An arginine stood out at this site on the target: a long, positively charged side chain, able to offer a partner both a salt bridge and a greasy stalk to lean against. The target was a SufE family protein, or possibly one domain of it, from a Calditrichota bacterium, and the binder was an 85-residue minibinder. All the structures and binding outcomes here came from computation, and none was measured.

The target read: MTIEEKIEEYADTFSFLEGLDKMEYLVDLAKKAPGLPPEERNEANRVTGCASETWVSVRGTPEDVVIQGDSEALIVKGMLYMLSDTVNHHTRDEILALDEQHLLESYGLGGSITNKRMNGFASALLKIKNQLQKL

The starting binder read: PSLVERLRIELREYKRPLLEHLYEVYVPYDPDEVRHEFHGVMSPAAIDAMIAAIDRRALERQKEMERPVDEVERRLRAAEAAEAQ

The predicted pose of the binder on its target:
Amino acid sequence: MTIEEKIEEYADTFSFLEGLDKMEYLVDLAKKAPGLPPEERNEANRVTGCASETWVSVRGTPEDVVIQGDSEALIVKGMLYMLSDTVNHHTRDEILALDEQHLLESYGLGGSITNKRMNGFASALLKIKNQLQKL
Amino acid sequence: PSLVERLRIELREYKRPLLEHLYEVYVPYDPDEVRHEFHGVMSPAAIDAMIAAIDRRALERQKEMERPVDEVERRLRAAEAAEAQ
């Protein structure tokens, strides 16, 4: 599936959910997330600009990228799992083309349950993009 | 009601406060509104410290509410496995 098709699949799911059901779906995604081992929850992987401790890890090749994320905040962890499920095994260039400022809106999460607390999602994608430049 | 059914009910009852808390954290609260409200009343450093304390407390409350949810989920999983035997 393309990145766009995965985003649309998530957006369709969220379109049927309201309020607390959206929160529950994100918590369920966080429970699916393997997270990061303790040795990878380090300063090099730390996302700055997040209120909660949040980490991202990028590996693979420019033709086959794998990201992983973790956070102490359940909602952020769920959103990072969704991002990884969306972009993993795609190219660096495809991921660099994502607009970190509008990606939550593309998932259907803009405006009603988005990160009014300056949560880490956009900052995490920006850090991922910076790490992707070094692949 | 069966043990499994009672545990499913208990799980929903513990999840509700957690989900309500997460909704309050991610929908109505906005740190930028706090910065605007207290600009000129408190120093920028004091405002930043207050926002950090609010965010830390929200995470602490999440963790407190997670514990009974995790406990009931563990008990439910065990009860479901026993019924499958």

The binder's first helix lay across the target's Leu20, Met23 and Ile75, while its third helix ran past the target's Arg117, Glu72, Leu74 and Lys31. In each round, a script made replacements in the best design so far, which I will call the baseline.

We began with Pro1 to Met and Arg61 to Lys, and the binder was predicted to grip the target better. Neither position, at the chain's start and in the third helix, held a steady target contact before or after. The binder's Leu59 newly met the target's Ser52, but the contacts did not really explain the gain. Both replacements entered the baseline.

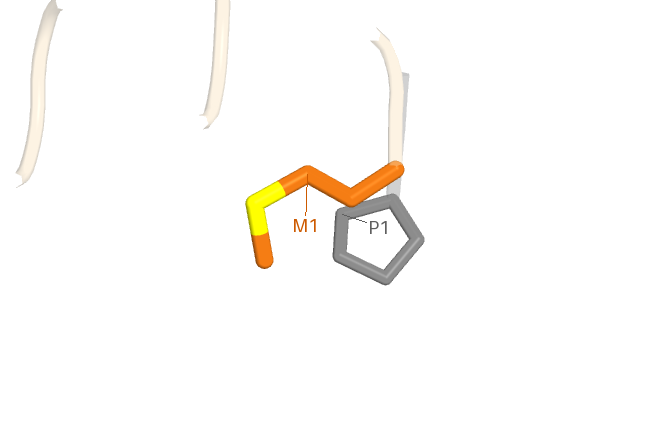
Pro1 to Met, with the old side chain gray and the new one orange; target residues, blue in these close-ups, are too distant to appear. These views use one predicted model apiece and draw its polar contacts as dashes; the discussion ignores those that don't recur across predictions.

Next came Leu19 to Tyr and Val25 to Phe, and computed affinity fell far below the baseline. In the first helix, Leu19 had rested against the target's Met23 and Glu24, while Val25 touched the target's Met118 and hydrogen-bonded through its backbone to Asn115. The variant could not be placed reliably, perhaps because the rings crowded that helix face.

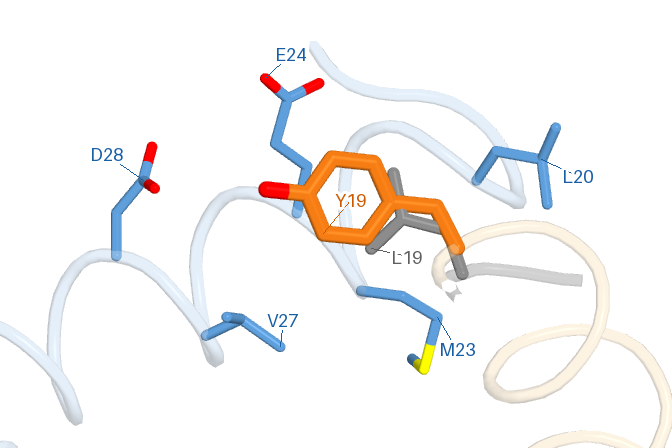
Leu19 to Tyr, with the target's Leu20, Met23, Glu24, Val27 and Asp28.

Asp55 to Trp with Gln62 to Ile gave a large predicted loss. From the third helix, Asp55 had formed a salt bridge with the target's Arg117, and Gln62 had hydrogen-bonded to the target's backbone at Glu72 and Leu74. Neither hydrophobic newcomer could reproduce those polar bonds, which may be why no convincing complex emerged.

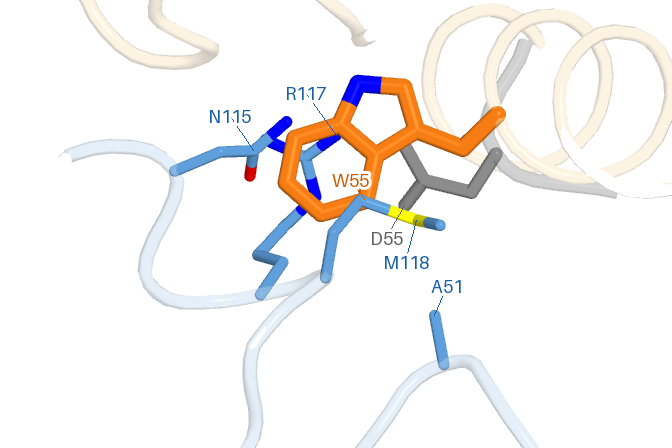
Asp55 to Trp, laid onto the earlier pose, with the target's Ala51, Asn115, Arg117 and Met118.

The predicted effect of Ile9 to Glu and Tyr26 to Trp was weaker binding. Position 9 stayed clear of the target. Tyr26, in the first helix, had nestled among the target's Ile75, Ile113, Met118 and Asn119, with backbone hydrogen bonds to Thr114 and Asn115. Tryptophan kept Ile75 and Met118 and reached the target's Ala73 and Val76, but lost those bonds. I suspect the larger ring pulled the backbone out of register.

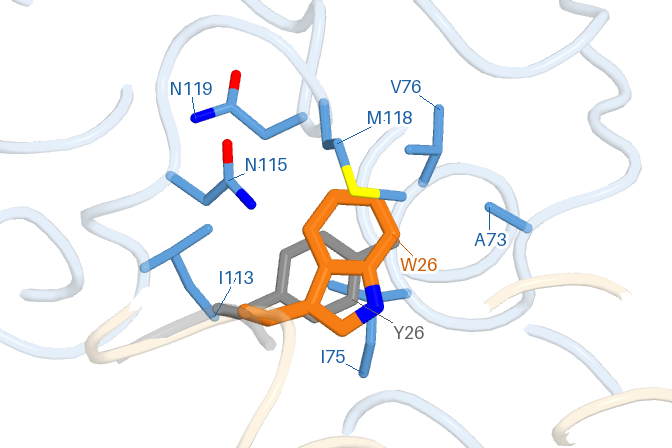
Tyr26 to Trp, with target residues including Ala73, Ile75, Val76, Asn115 and Met118.

With Val25 to Leu and Pro31 to His, the modelled grip was far worse. Val25 had sat against the target's Met118, and Pro31, in the following loop, against the target's Arg117. No trustworthy pose remained. A longer side chain at 25 or a looser loop could each have been responsible.

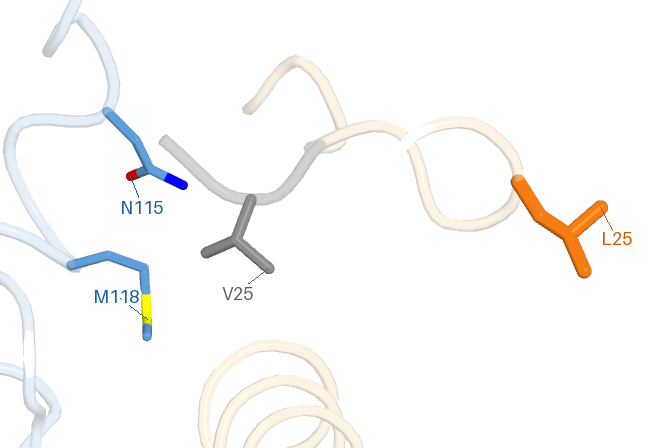
Val25 to Leu, laid onto the earlier pose, with the target's Asn115 and Met118.

In silico, Glu20 to Pro with Leu22 to Ile lowered affinity steeply. These first-helix residues had touched the target's Leu20 and Ile75, respectively, and the variant's position was left uncertain. Proline lacks the backbone hydrogen that a helix needs, and isoleucine branches close to the backbone, so either might have disturbed the fit.

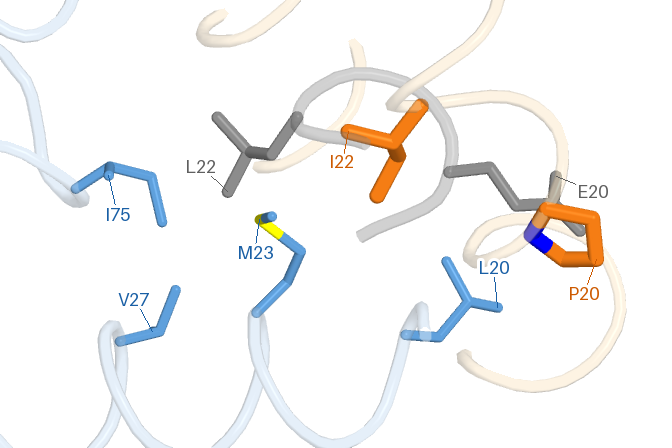
Leu22 to Ile and Glu20 to Pro, laid onto the earlier pose, with the target's Leu20, Met23, Val27 and Ile75.

Glu20 to Lys and Tyr23 to Thr produced a large loss in predicted affinity. The lysine let go of the target's Leu20, while the threonine kept the target's Leu20 and Met23 but no longer reached Gly19. The binder shifted, forming new salt bridges to the target's Lys116 and Lys31, but its Tyr26 left the target's Ile75 and Met118. The added charge pairs apparently could not repay the lost hydrophobic contact.

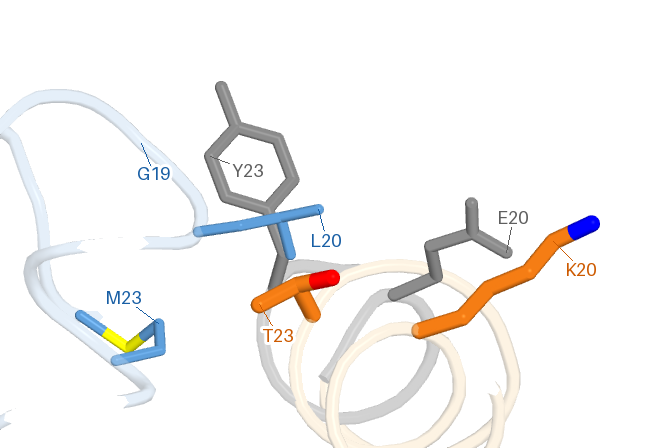
Tyr23 to Thr and Glu20 to Lys, with the target's Gly19, Leu20 and Met23.

Leu18 to Phe and Glu66 to Leu were expected to make binding much weaker. Both positions had bordered the target's Leu74, with Leu18 just grazing it from the first helix and Glu66 leaning on it from the third. More hydrophobic surface might seem to suit a leucine, yet the variant found no dependable placement, and the contacts did not say why.

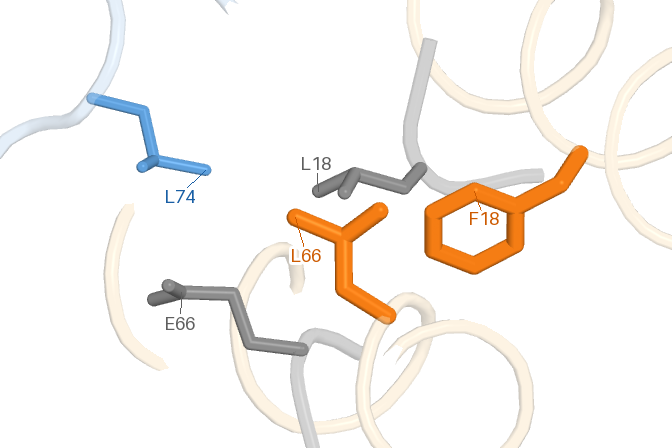
Leu18 to Phe and Glu66 to Leu, laid onto the earlier pose, with the target's Leu74.

With Ile51 to Leu and Leu59 to Phe, both in the third helix, the binder was predicted to hold less well. Position 51 still met the target's Arg117, and position 59 the target's Ser52, Glu72 and Ala73. The binder's Leu22 gained the target's Met23, but its Lys63 lost a salt bridge to Glu72 and its Pro31 left Arg117. The new shapes may have displaced their neighbours.

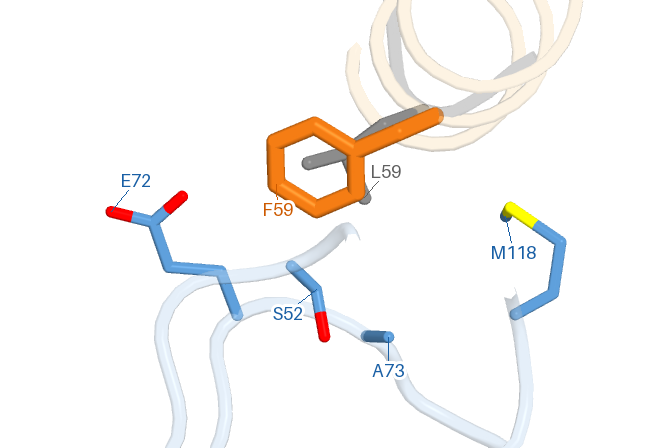
Leu59 to Phe, with the target's Ser52, Glu72, Ala73 and Met118.

For Glu20 to Ala with Leu22 to Ile, computed affinity dropped far beneath the baseline. The old contacts with the target's Leu20 and Ile75 gave way to an unresolved pose. Alanine suits helices, so proline was not needed for such a collapse. Suspicion fell on the shared isoleucine, although both variants also lacked Glu20.

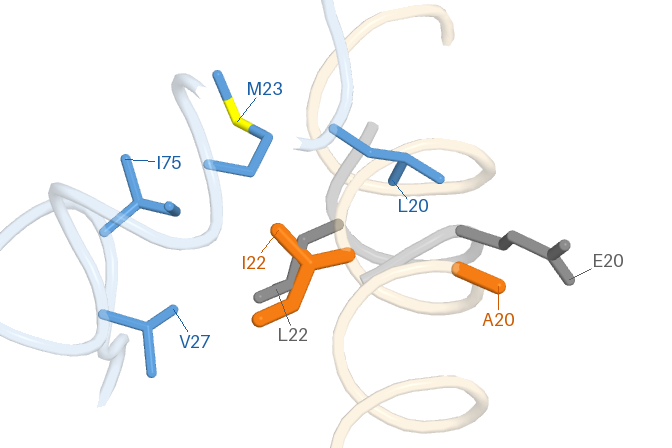
Leu22 to Ile and Glu20 to Ala, with the target's Leu20, Met23, Val27 and Ile75.

Leu19 to Tyr with Glu20 to Gln brought a predicted loss. Glutamine preserved the contact with the target's Leu20, while tyrosine kept the target's Glu24 and traded Met23 for Val27. The binder's Lys15 lost its salt bridges to the target's Glu24 and Asp28, plausibly because the ring intruded beside them.

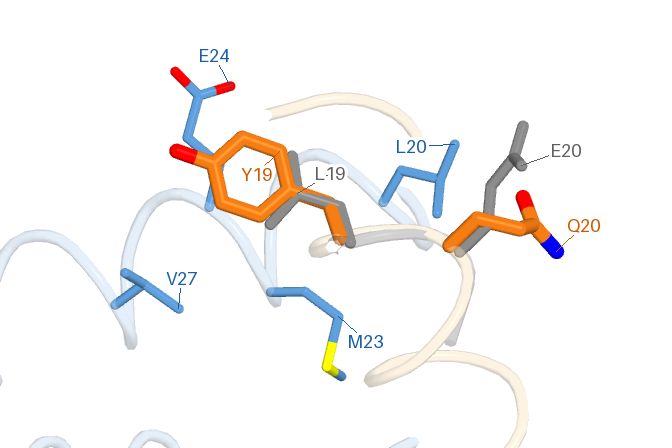
Leu19 to Tyr and Glu20 to Gln, with the target's Leu20, Met23, Glu24 and Val27.

The computed effect of Tyr29 to Glu and Asp70 to Asn was stronger binding. Tyr29, in the loop, had leaned on the target's Arg117, whereas the glutamate had no steady partner. In the third helix, position 70 exchanged a salt bridge with the target's Lys31 for a hydrogen bond. The binder's Pro28 now met the target's Asn115, and its Pro31 swapped a touch on Arg117 for a backbone hydrogen bond. The loop may have settled better, though neither replacement could be credited alone. Both joined the baseline.

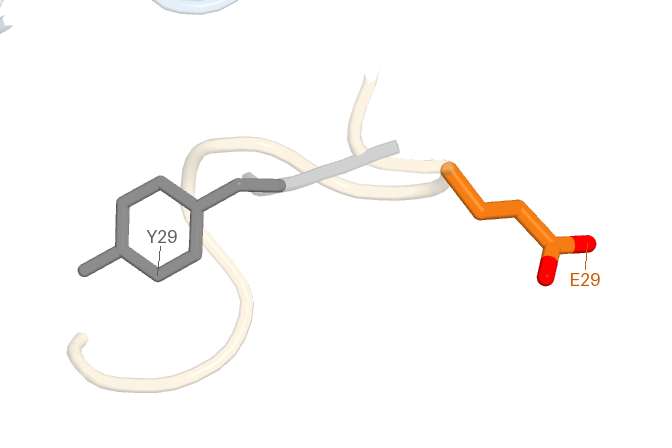
Tyr29 to Glu, with the old binder laid onto the new pose and no target residue near enough to draw.

With Leu19 to Phe and Val27 to Leu, the predicted hold was far poorer. Leu19 had lain on the target's Met23 and Glu24, and the loop's Val27 on the target's Ser112. The variant had no credible pose. As with tyrosine, a ring at 19 may have fitted badly, though position 27 was equally open to blame.

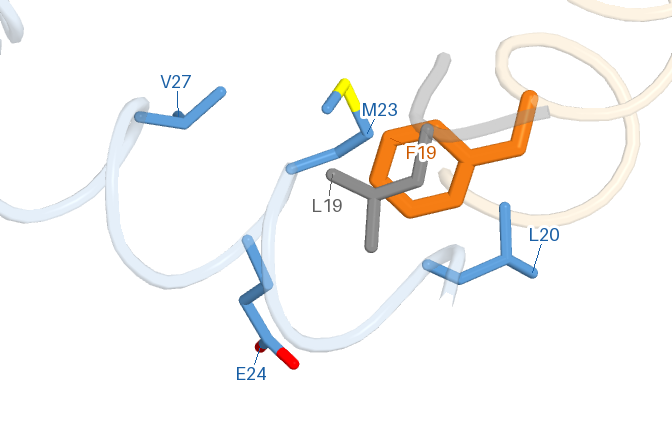
Leu19 to Phe, laid onto the earlier pose, with the target's Leu20, Met23, Glu24 and Val27.

Leu18 to Arg with Lys63 to Ile sent modelled affinity sharply down. Leu18 had by now settled against the target's Leu74, and Lys63, in the third helix, had paired with the target's Glu72. The complex became uncertain, perhaps because a charge landed beside a hydrophobic residue while a salt bridge disappeared.

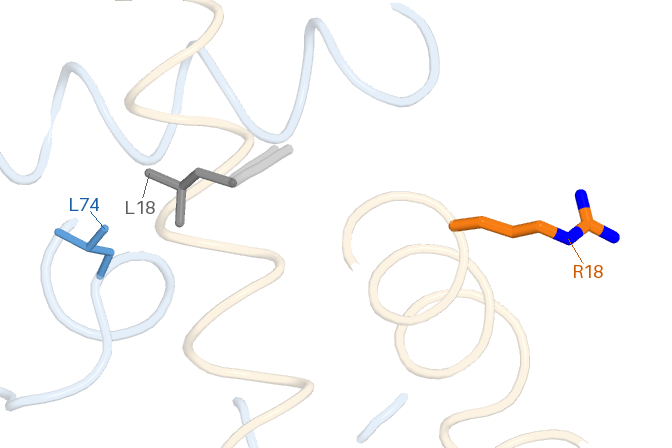
Leu18 to Arg, laid onto the earlier pose, with the target's Leu74.

Val25 to Phe and Asp55 to Glu yielded a loss in computed affinity. The phenylalanine engaged the target's Arg117 in place of Asn115 and Met118. The glutamate, despite keeping the charge, lost the salt bridge to Arg117 and only brushed the target's Ala51. The binder's Tyr26 also lost its backbone bond to Asn115, suggesting that this corner had little room for longer side chains.

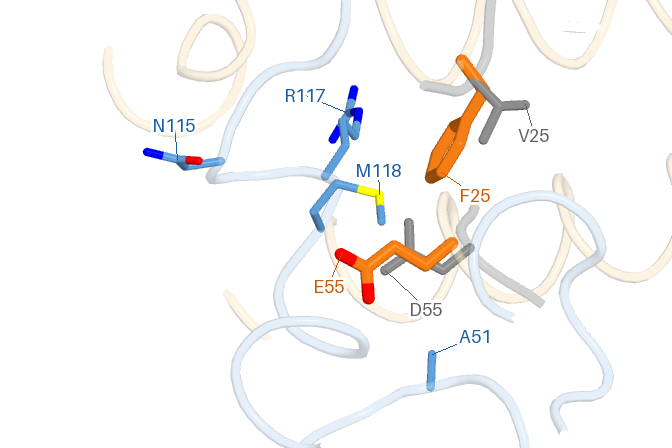
Asp55 to Glu and Val25 to Phe, with the target's Ala51, Asn115, Arg117 and Met118.

Lys15 to Leu and Val27 to Ile were predicted to weaken binding greatly. From the first helix, Lys15 had bridged to the target's Glu24 and Asp28, which leucine cannot do, and Val27 had touched the target's Ser112. No pose could be trusted. The missing charge or the extra bulk in the loop could each account for it.

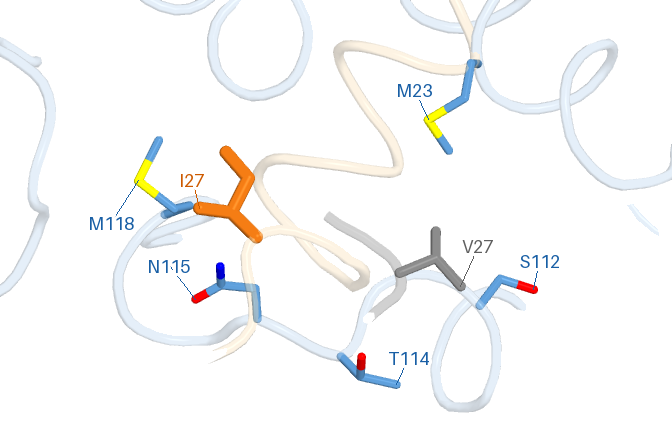
Val27 to Ile, laid onto the earlier pose, with the target's Met23, Ser112, Thr114, Asn115 and Met118.

The best design overall therefore carried Pro1 to Met, Tyr29 to Glu, Arg61 to Lys and Asp70 to Asn. It was predicted to bind far better than the start, with a confidently modelled interface.

Its sequence read: MSLVERLRIELREYKRPLLEHLYEVYVPEDPDEVRHEFHGVMSPAAIDAMIAAIDRRALEKQKEMERPVNEVERRLRAAEAAEAQ

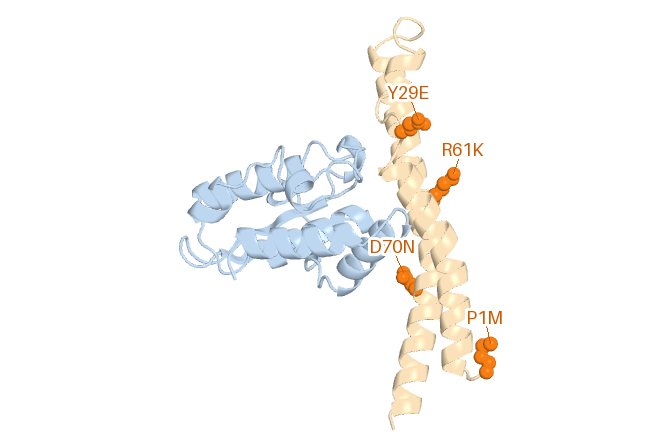
The whole final complex, with the target pale blue, the binder pale orange and the side chains that differ from the start as orange spheres.

So what did this target want? Since replacements came in pairs, any rule for a single position remained an inference. The predictions favored a closely fitted hydrophobic face on the binder: leucines at 18, 19 and 22 against the target's Leu74, Met23 and Ile75, with Glu20 and Tyr23 over the target's Leu20. They favored compact valines at 25 and 27, flanking a Tyr26 that lay against the target's Ile75 and Met118 and bonded backbone to backbone with Thr114 and Asn115.

Around that face, they favored the binder's Lys15 for the target's Glu24 and Asp28, a short Asp55 for Arg117, Leu59 and Lys63 for Glu72, and Gln62 for the nearby target backbone. The things to avoid were rings at binder positions 18, 19, 25 and 59, larger side chains at 26 and 27, isoleucine at 22, and hydrophobic substitutes for those polar partners. The predicted gains came from changes at the rim of the interface or outside it, with the centre left intact.